Engineer: The target is a DUF4258 domain-containing protein from Gammaproteobacteria: MKVRKTKKWLAENDHLIHATMQKVASHVQREEGEWVLNTITLEGQDIPFKYKRRRRYKSLNGARVDIVYYPDKEVIARMTFEYMKVVKIALS

The starting nanobody, numbered sequentially like the target, is: EVQLVESGGGLVQPGRSLTLSCAASGFGIRFAALGWYRQAPGKQRELVAAIFGTRASYADSVKGRFTISRDNAKNSIYLQMNSLRPEDTALYYCAALNLLTYDLYWGQGTQVTVSS

Structure prediction before any mutation:
Amino acid sequence: MKVRKTKKWLAENDHLIHATMQKVASHVQREEGEWVLNTITLEGQDIPFKYKRRRRYKSLNGARVDIVYYPDKEVIARMTFEYMKVVKIALS
Amino acid sequence: EVQLVESGGGLVQPGRSLTLSCAASGFGIRFAALGWYRQAPGKQRELVAAIFGTRASYADSVKGRFTISRDNAKNSIYLQMNSLRPEDTALYYCAALNLLTYDLYWGQGTQVTVSS
């Protein structure tokens, strides 16, 4: 289901940003309900990159990754802030 | 231990200016969403201004009069308040949301009183 939605979704979302060989400066994993929220920072960028997993995986801290993402917004305590929503991330 | 310490509050006349400062310790504010909130007696706490990176936003009641800023090197957040009105009288709090951990921190507040 999501795999077929992902192919169609990518065709409808030409705003996706692709970056290769990006060094991960930090990686935080935090459990929230049934999900593990992942937040990473990349060297040279001040904005967080976020994605969800169903469990904890090995930390990407210090690794180089290829990443596909788009800008998104979140509201917490009435503050609105931007983050990068990760669609795909893999070791380079 | 994370601390946020506000300063710069006081009693001022209408039309005057005041600068609030918030010094953070125990974490760096580089990857934080930062805000100034206020609470007047008998009212709910409201967001006054927020900053993320270089982007700032403001409550309608203060837009054009207040400016939020940050200095990452000093690990500090500021609120410049110009053209103060009696309605701005409140206890002002800074807050920081760590965008990596989602921990939310609050200061204890600094009083601003605008009165003749």

Analyst: Every structure and outcome here is a prediction from a structural model, plausible but unconfirmed by measurement.

Engineer: Take lysine in place of binder Arg30 and glutamine in place of Tyr102. The arginine salt-bridges target Asp46; the tyrosine touches target Arg30 and Ile76 and hydrogen-bonds to Lys50 and Glu74.

Analyst: This variant is predicted to bind more weakly than the start. Lys30 hardly reaches Asp46, while Gln102 hydrogen-bonds to target Arg30 but loses Lys50 and Glu74. Either loss could be responsible.

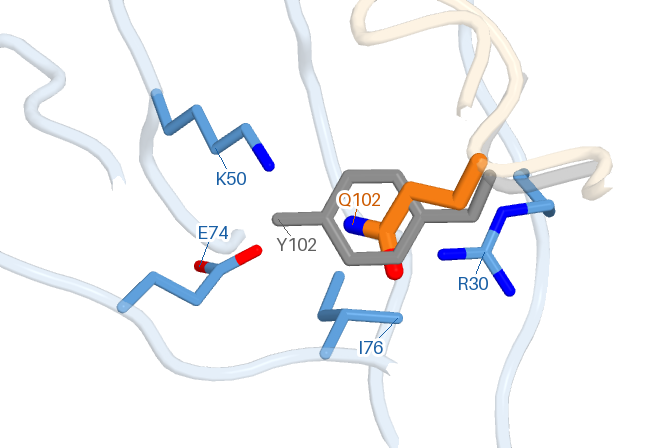
Glutamine (orange) in place of Tyr102 (gray), with target Arg30, Lys50, Glu74 and Ile76 (blue). The close-ups each come from a single predicted structure, whose polar contacts are dashed; the description keeps to bonds found in a majority of the models.

Engineer: What about histidine in place of Ala50 and lysine in place of Phe52, in CDR2? Alanine touches target Met79; phenylalanine covers Ile47, Pro48, Phe81 and Glu82.

Analyst: The calculation disfavors them. His50 keeps Met79 and bonds to target Thr80's backbone, but Lys52 rests only on Thr80. Uncovering the largely nonpolar patch probably outweighs the new bond.

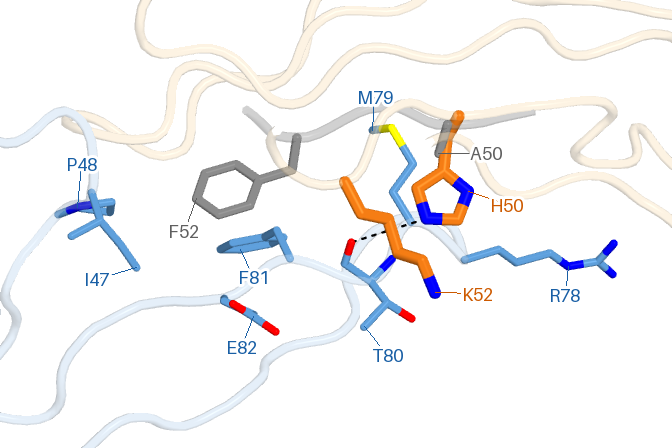
Lysine in place of Phe52 and histidine in place of Ala50, with target Met79, Thr80 and Phe81.

Engineer: And glutamate in place of Phe31, with phenylalanine in place of Leu99? In CDR1, Phe31 meets target Thr41 and Asp46; in CDR3, Leu99 meets Pro48 and Phe81.

Analyst: Predicted binding is far weaker, with no reliable placement of the binder. Repulsion from Asp46 or crowding near Pro48 might contribute.

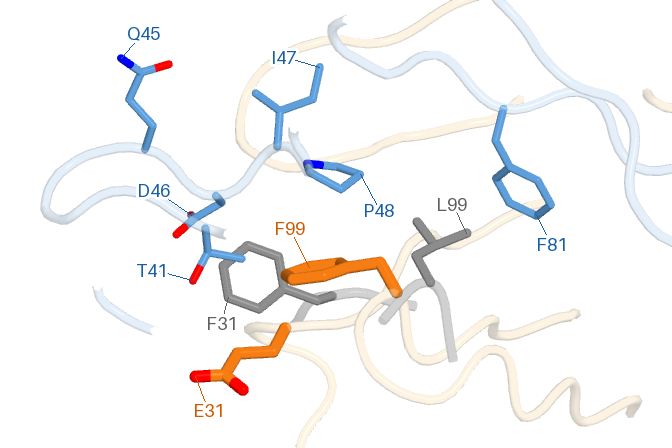
Phenylalanine in place of Leu99 and glutamate in place of Phe31, with target Asp46, Pro48 and Phe81.

Engineer: Binder Phe52 and Leu99 both touch target Pro48 and Phe81. Suppose we have tryptophan in place of Phe52 and tyrosine in place of Leu99?

Analyst: That is predicted to be harmful. Trp52 bonds to target Glu82's backbone and Tyr99 to Lys50 and Glu74. However, binder Thr101 loses its bond to target Arg30, and Tyr102 its packing against Glu74, suggesting that added bulk disturbs CDR3.

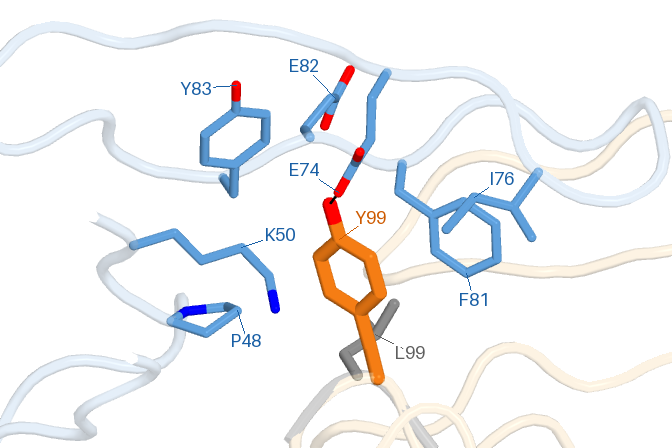
Tyrosine in place of Leu99, with target Pro48, Lys50, Glu74 and Phe81.

Engineer: How about arginine in place of Leu99, on that same patch, and valine in place of Leu100, which grazes target Ser26, Val28, Thr39 and Thr41?

Analyst: The calculation strongly disfavors this variant and settles on no dependable arrangement. A charge on the nonpolar patch may be costly, though valine's share is unknown.

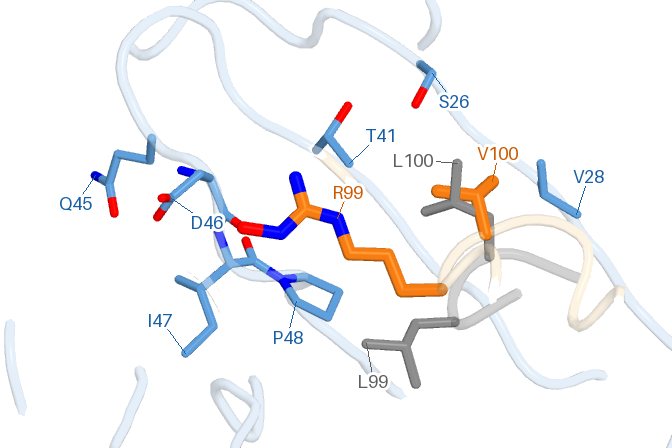
Arginine in place of Leu99 and valine in place of Leu100, with target Val28, Thr41 and Pro48.

Engineer: Consider tyrosine in place of Leu100, with its light contacts, and glutamate in place of Thr101, whose backbone bonds to target Arg30.

Analyst: Much weaker binding is predicted. The complex is too uncertain for contacts to explain why.

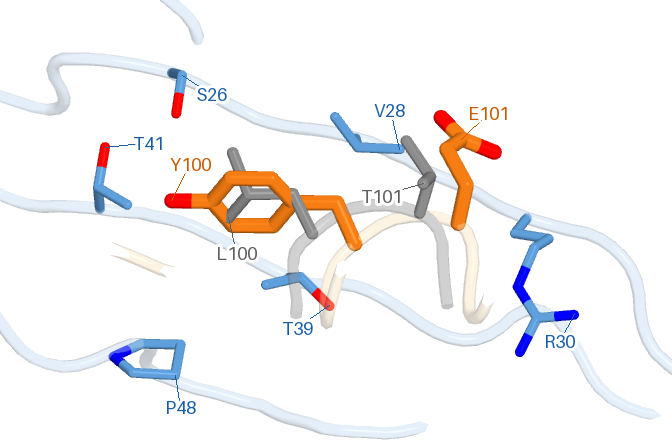
Tyrosine in place of Leu100 and glutamate in place of Thr101, with target Val28, Arg30 and Thr39.

Engineer: What of glutamine in place of Phe52, over the target's Pro48 and Phe81 patch, and valine in place of Thr101, beside target Arg30?

Analyst: This variant is predicted to bind far more tightly and becomes the running best. Gln52 touches target Phe81 and Glu82 and bonds to the latter's backbone, while Val101 retains the backbone bond to Arg30. Binder Phe31 gains target Ile47, and Tyr102 gains Phe81. The amide's hydrogen bond may help, but neither replacement is isolated.

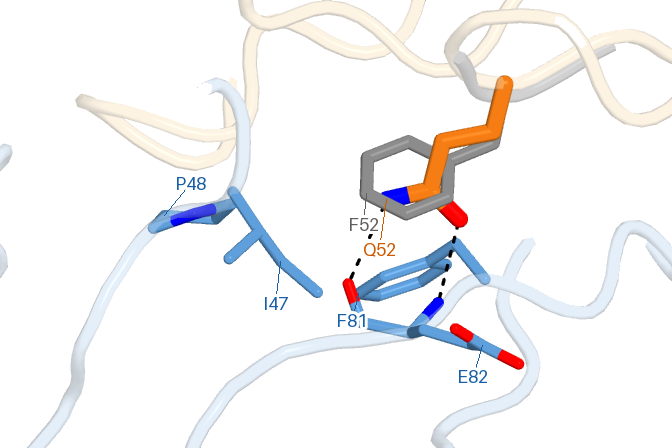
Glutamine in place of Phe52, with target Ile47, Pro48, Phe81 and Glu82.

Engineer: From there, what does glycine in place of Leu100 do? Leucine only brushes target Val28, Thr39 and Thr41.

Analyst: It is predicted to be very harmful. Glycine still skims Val28 and Thr39, and binder Phe31 loses target Ile47. Such small changes hardly explain the drop; glycine may make the loop too flexible.

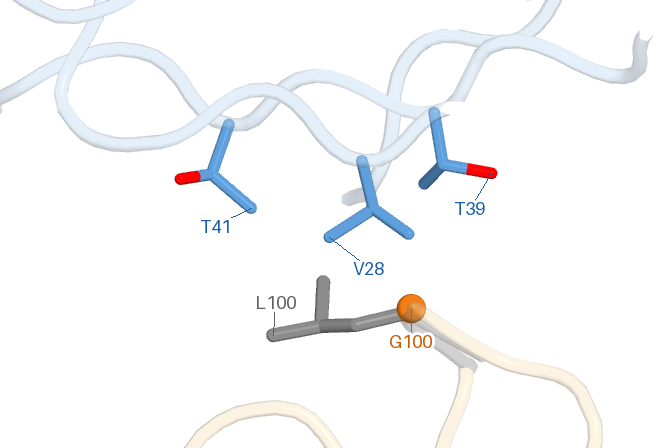
Glycine in place of Leu100, with target Val28, Thr39 and Thr41.

Engineer: And valine in place of Leu100, at that same spot, with phenylalanine in place of Leu104, which just reaches target Ala77?

Analyst: Modelled binding is weaker than for the running best. Val100 sits against target Val28 and Thr39, adding a backbone bond to Thr39, and Phe104 covers Ile76, Ala77 and Met79. These added contacts leave the loss unexplained.

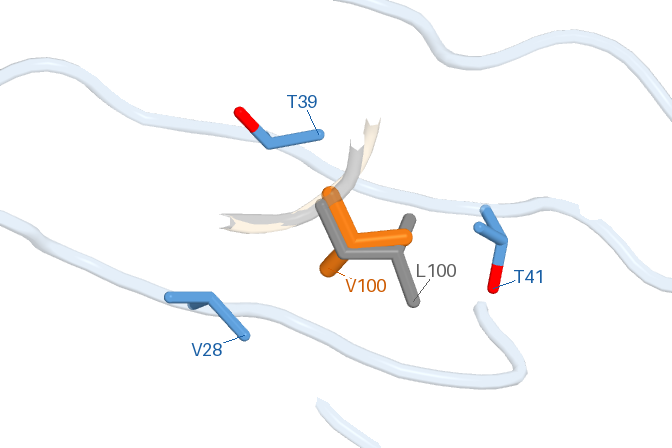
Valine in place of Leu100, with target Val28, Thr39 and Thr41.

Engineer: Next is leucine in place of Phe31, which touches target Thr41, Asp46 and Ile47, and arginine in place of Gln52, which holds Phe81 and Glu82.

Analyst: The pair is heavily disfavored by the calculation. Leu31 keeps only Asp46, and Arg52 turns toward Ile47 and Asp46's backbone. Losing both the ring's packing and glutamine's contacts is a plausible cause.

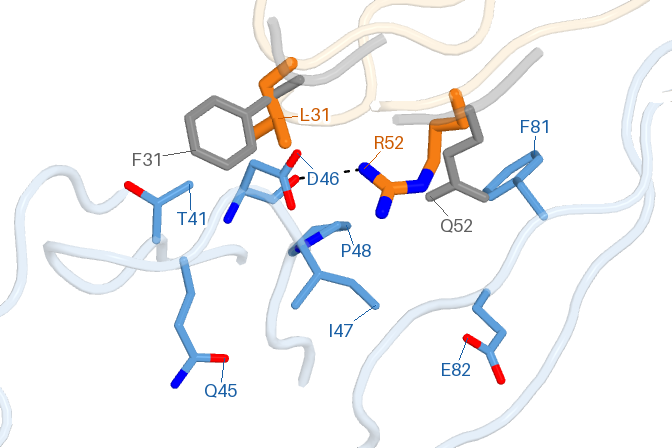
Arginine in place of Gln52 and leucine in place of Phe31, with target Asp46, Ile47, Phe81 and Glu82.

Engineer: What about glutamine in place of Leu100, lying loosely by target Val28, Thr39 and Thr41?

Analyst: It is expected to bind more weakly. Gln100 hydrogen-bonds to target Ser26, but binder Tyr102 loses Glu74 and Phe31 loses Ile47. Leucine may support the loop shape that positions other residues.

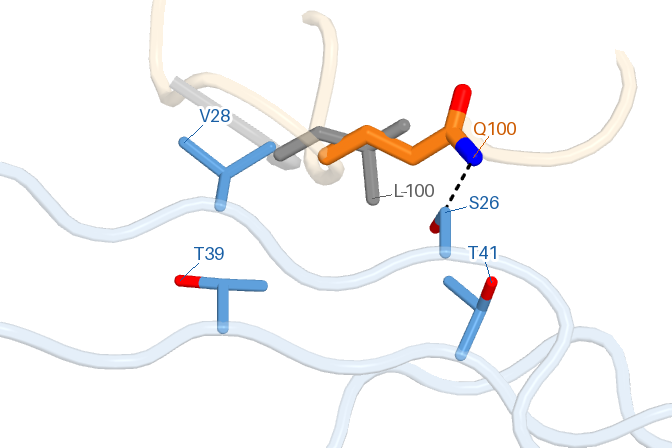
Glutamine in place of Leu100, with target Ser26, Val28, Thr39 and Thr41.

Engineer: And valine in place of Gly53, a CDR2 residue without any lasting target contact?

Analyst: The calculation favors it, so it joins the running best. Val53 rests against target Asp46, probably adding contact surface and perhaps stiffening the loop.

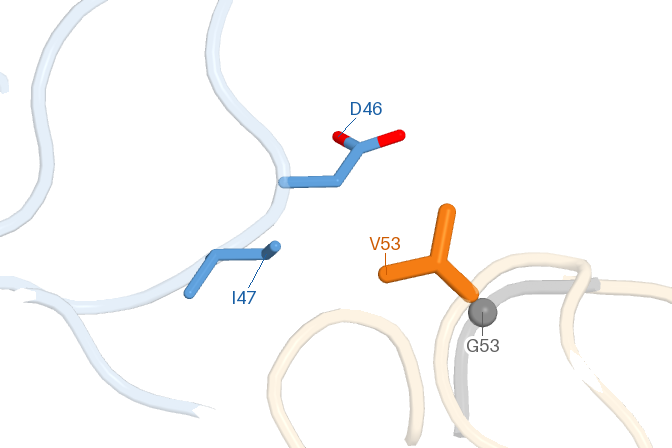
Valine in place of Gly53, with target Asp46 and Ile47.

Engineer: Take tryptophan in place of Gln52, on target Phe81 and Glu82, and serine in place of Tyr102, which spans target Arg30, Lys50, Glu74, Ile76 and Phe81.

Analyst: Together they are predicted to be harmful. Trp52 keeps glutamine's contacts and adds target Pro48, but Ser102 scarcely reaches Arg30 and Lys50, and binder Val53 leaves Asp46. Those losses seem to outweigh the gains, including a salt bridge from binder Asp103 to target Arg30.

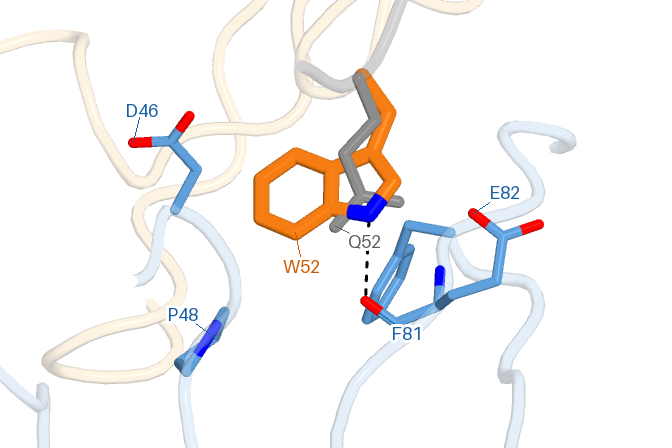
Tryptophan in place of Gln52, with target Asp46, Pro48, Phe81 and Glu82.

Engineer: How does isoleucine in place of Leu34 fare? That CDR1 leucine grazes target Met79.

Analyst: It is predicted to be harmless, with no real gain, and is not kept. Isoleucine also grazes Met79, so the target probably sees little difference.

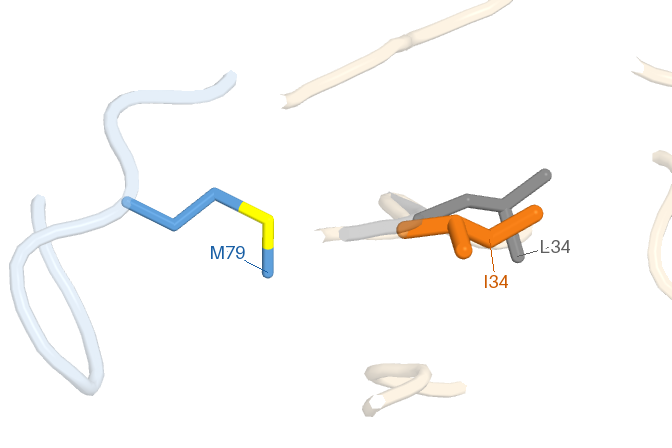
Isoleucine in place of Leu34, with target Met79.

Engineer: What about lysine in place of Phe31, on target Thr41 and Asp46, with arginine in place of Gln52, on Phe81 and Glu82?

Analyst: Computed binding is far weaker, and no trustworthy complex emerges. Positive charges near acidic residues apparently cannot substitute for the existing fit.

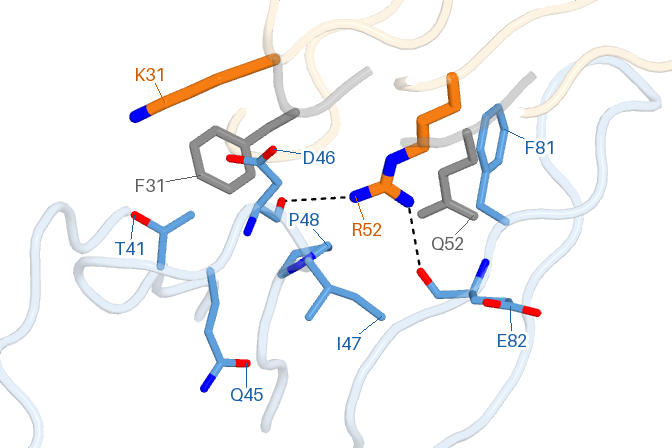
Arginine in place of Gln52 and lysine in place of Phe31, with target Thr41, Asp46, Phe81 and Glu82.

Engineer: Consider valine in place of Ala33, which touches target Met79 and Phe81, and aspartate in place of Tyr102, whose broad contact includes target Arg30 and Lys50.

Analyst: The pair is predicted to be helpful and enters the running best. Asp102 salt-bridges both basic residues, and Val33 keeps alanine's partners. Binder Tyr37 gains target Met79, and Leu99 a backbone bond to Lys50. Charge pairing may repay the ring's loss as glutamine and serine could not, though fuller packing by valine could also account for the gain.

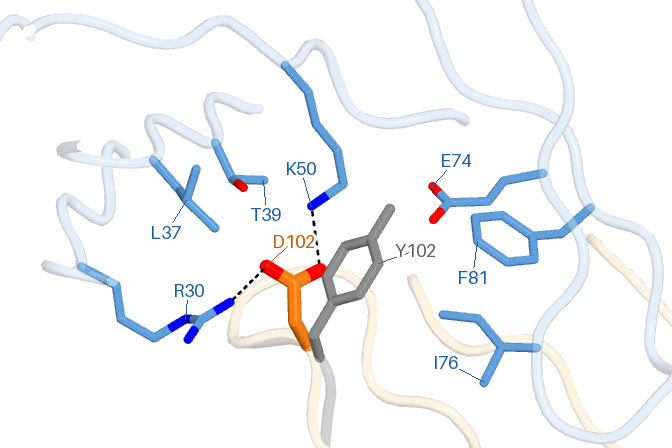
Aspartate in place of Tyr102, with target Arg30, Lys50, Glu74 and Ile76.

Engineer: And phenylalanine in place of Leu34, near target Met79, with aspartate in place of Leu99, which lies on Pro48 and Phe81 and bonds to Lys50?

Analyst: The calculation strongly disfavors them. Phe34 still only grazes Met79, while Asp99 keeps the backbone bond but loses the packing. The binder shifts, breaking Val101's bond to target Arg30 and Asp102's bridge to Lys50. Leu99 probably anchors the loop.

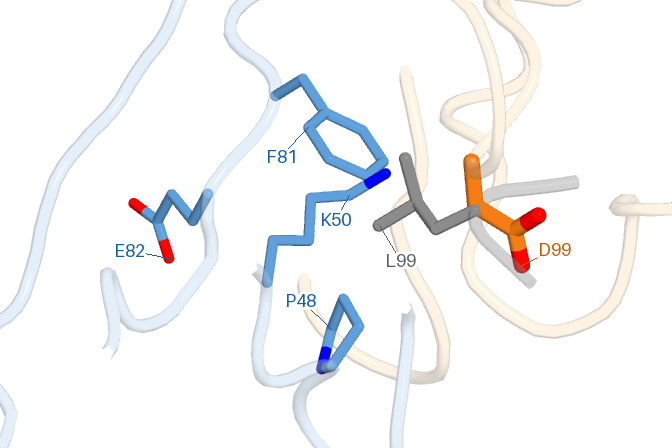
Aspartate in place of Leu99, with target Pro48, Lys50, Phe81 and Glu82.

Engineer: Which design is best overall?

Analyst: The one carrying Val33, Gln52, Val53, Val101 and Asp102. It has a confidently modelled interface and is predicted to bind far more tightly than the start: EVQLVESGGGLVQPGRSLTLSCAASGFGIRFAVLGWYRQAPGKQRELVAAIQVTRASYADSVKGRFTISRDNAKNSIYLQMNSLRPEDTALYYCAALNLLVDDLYWGQGTQVTVSS

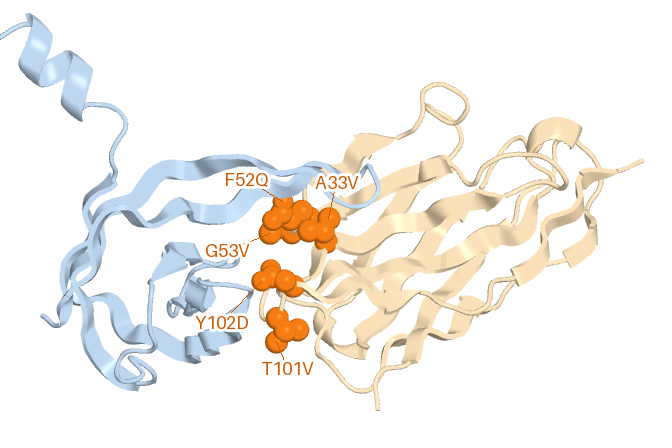
The final complex, with the target pale blue, the binder pale orange and side chains differing from the start as orange spheres.

Engineer: What does this target want from a binder?

Analyst: The predictions favor nonpolar cover for target Pro48, Ile76, Met79 and Phe81, supplied by binder Val33, Ala50, Leu97 and Leu99 and framework Tyr37 and Leu47. Around that patch they favor matched charges: binder Arg30 with target Asp46, binder Arg55 with target Glu82, and binder Asp102 with target Arg30 and Lys50. Aromatic Phe31 and compact Val53 flank target Asp46, Gln52 offers a neutral amide to target Glu82's backbone, and Val101's backbone holds target Arg30.

They also favor keeping binder Leu100 despite its light contact; glycine and glutamine are each disfavored there. Variants with charges at binder positions 31, 52 or 99, or rings at 99, fare poorly too, although that evidence comes from paired replacements.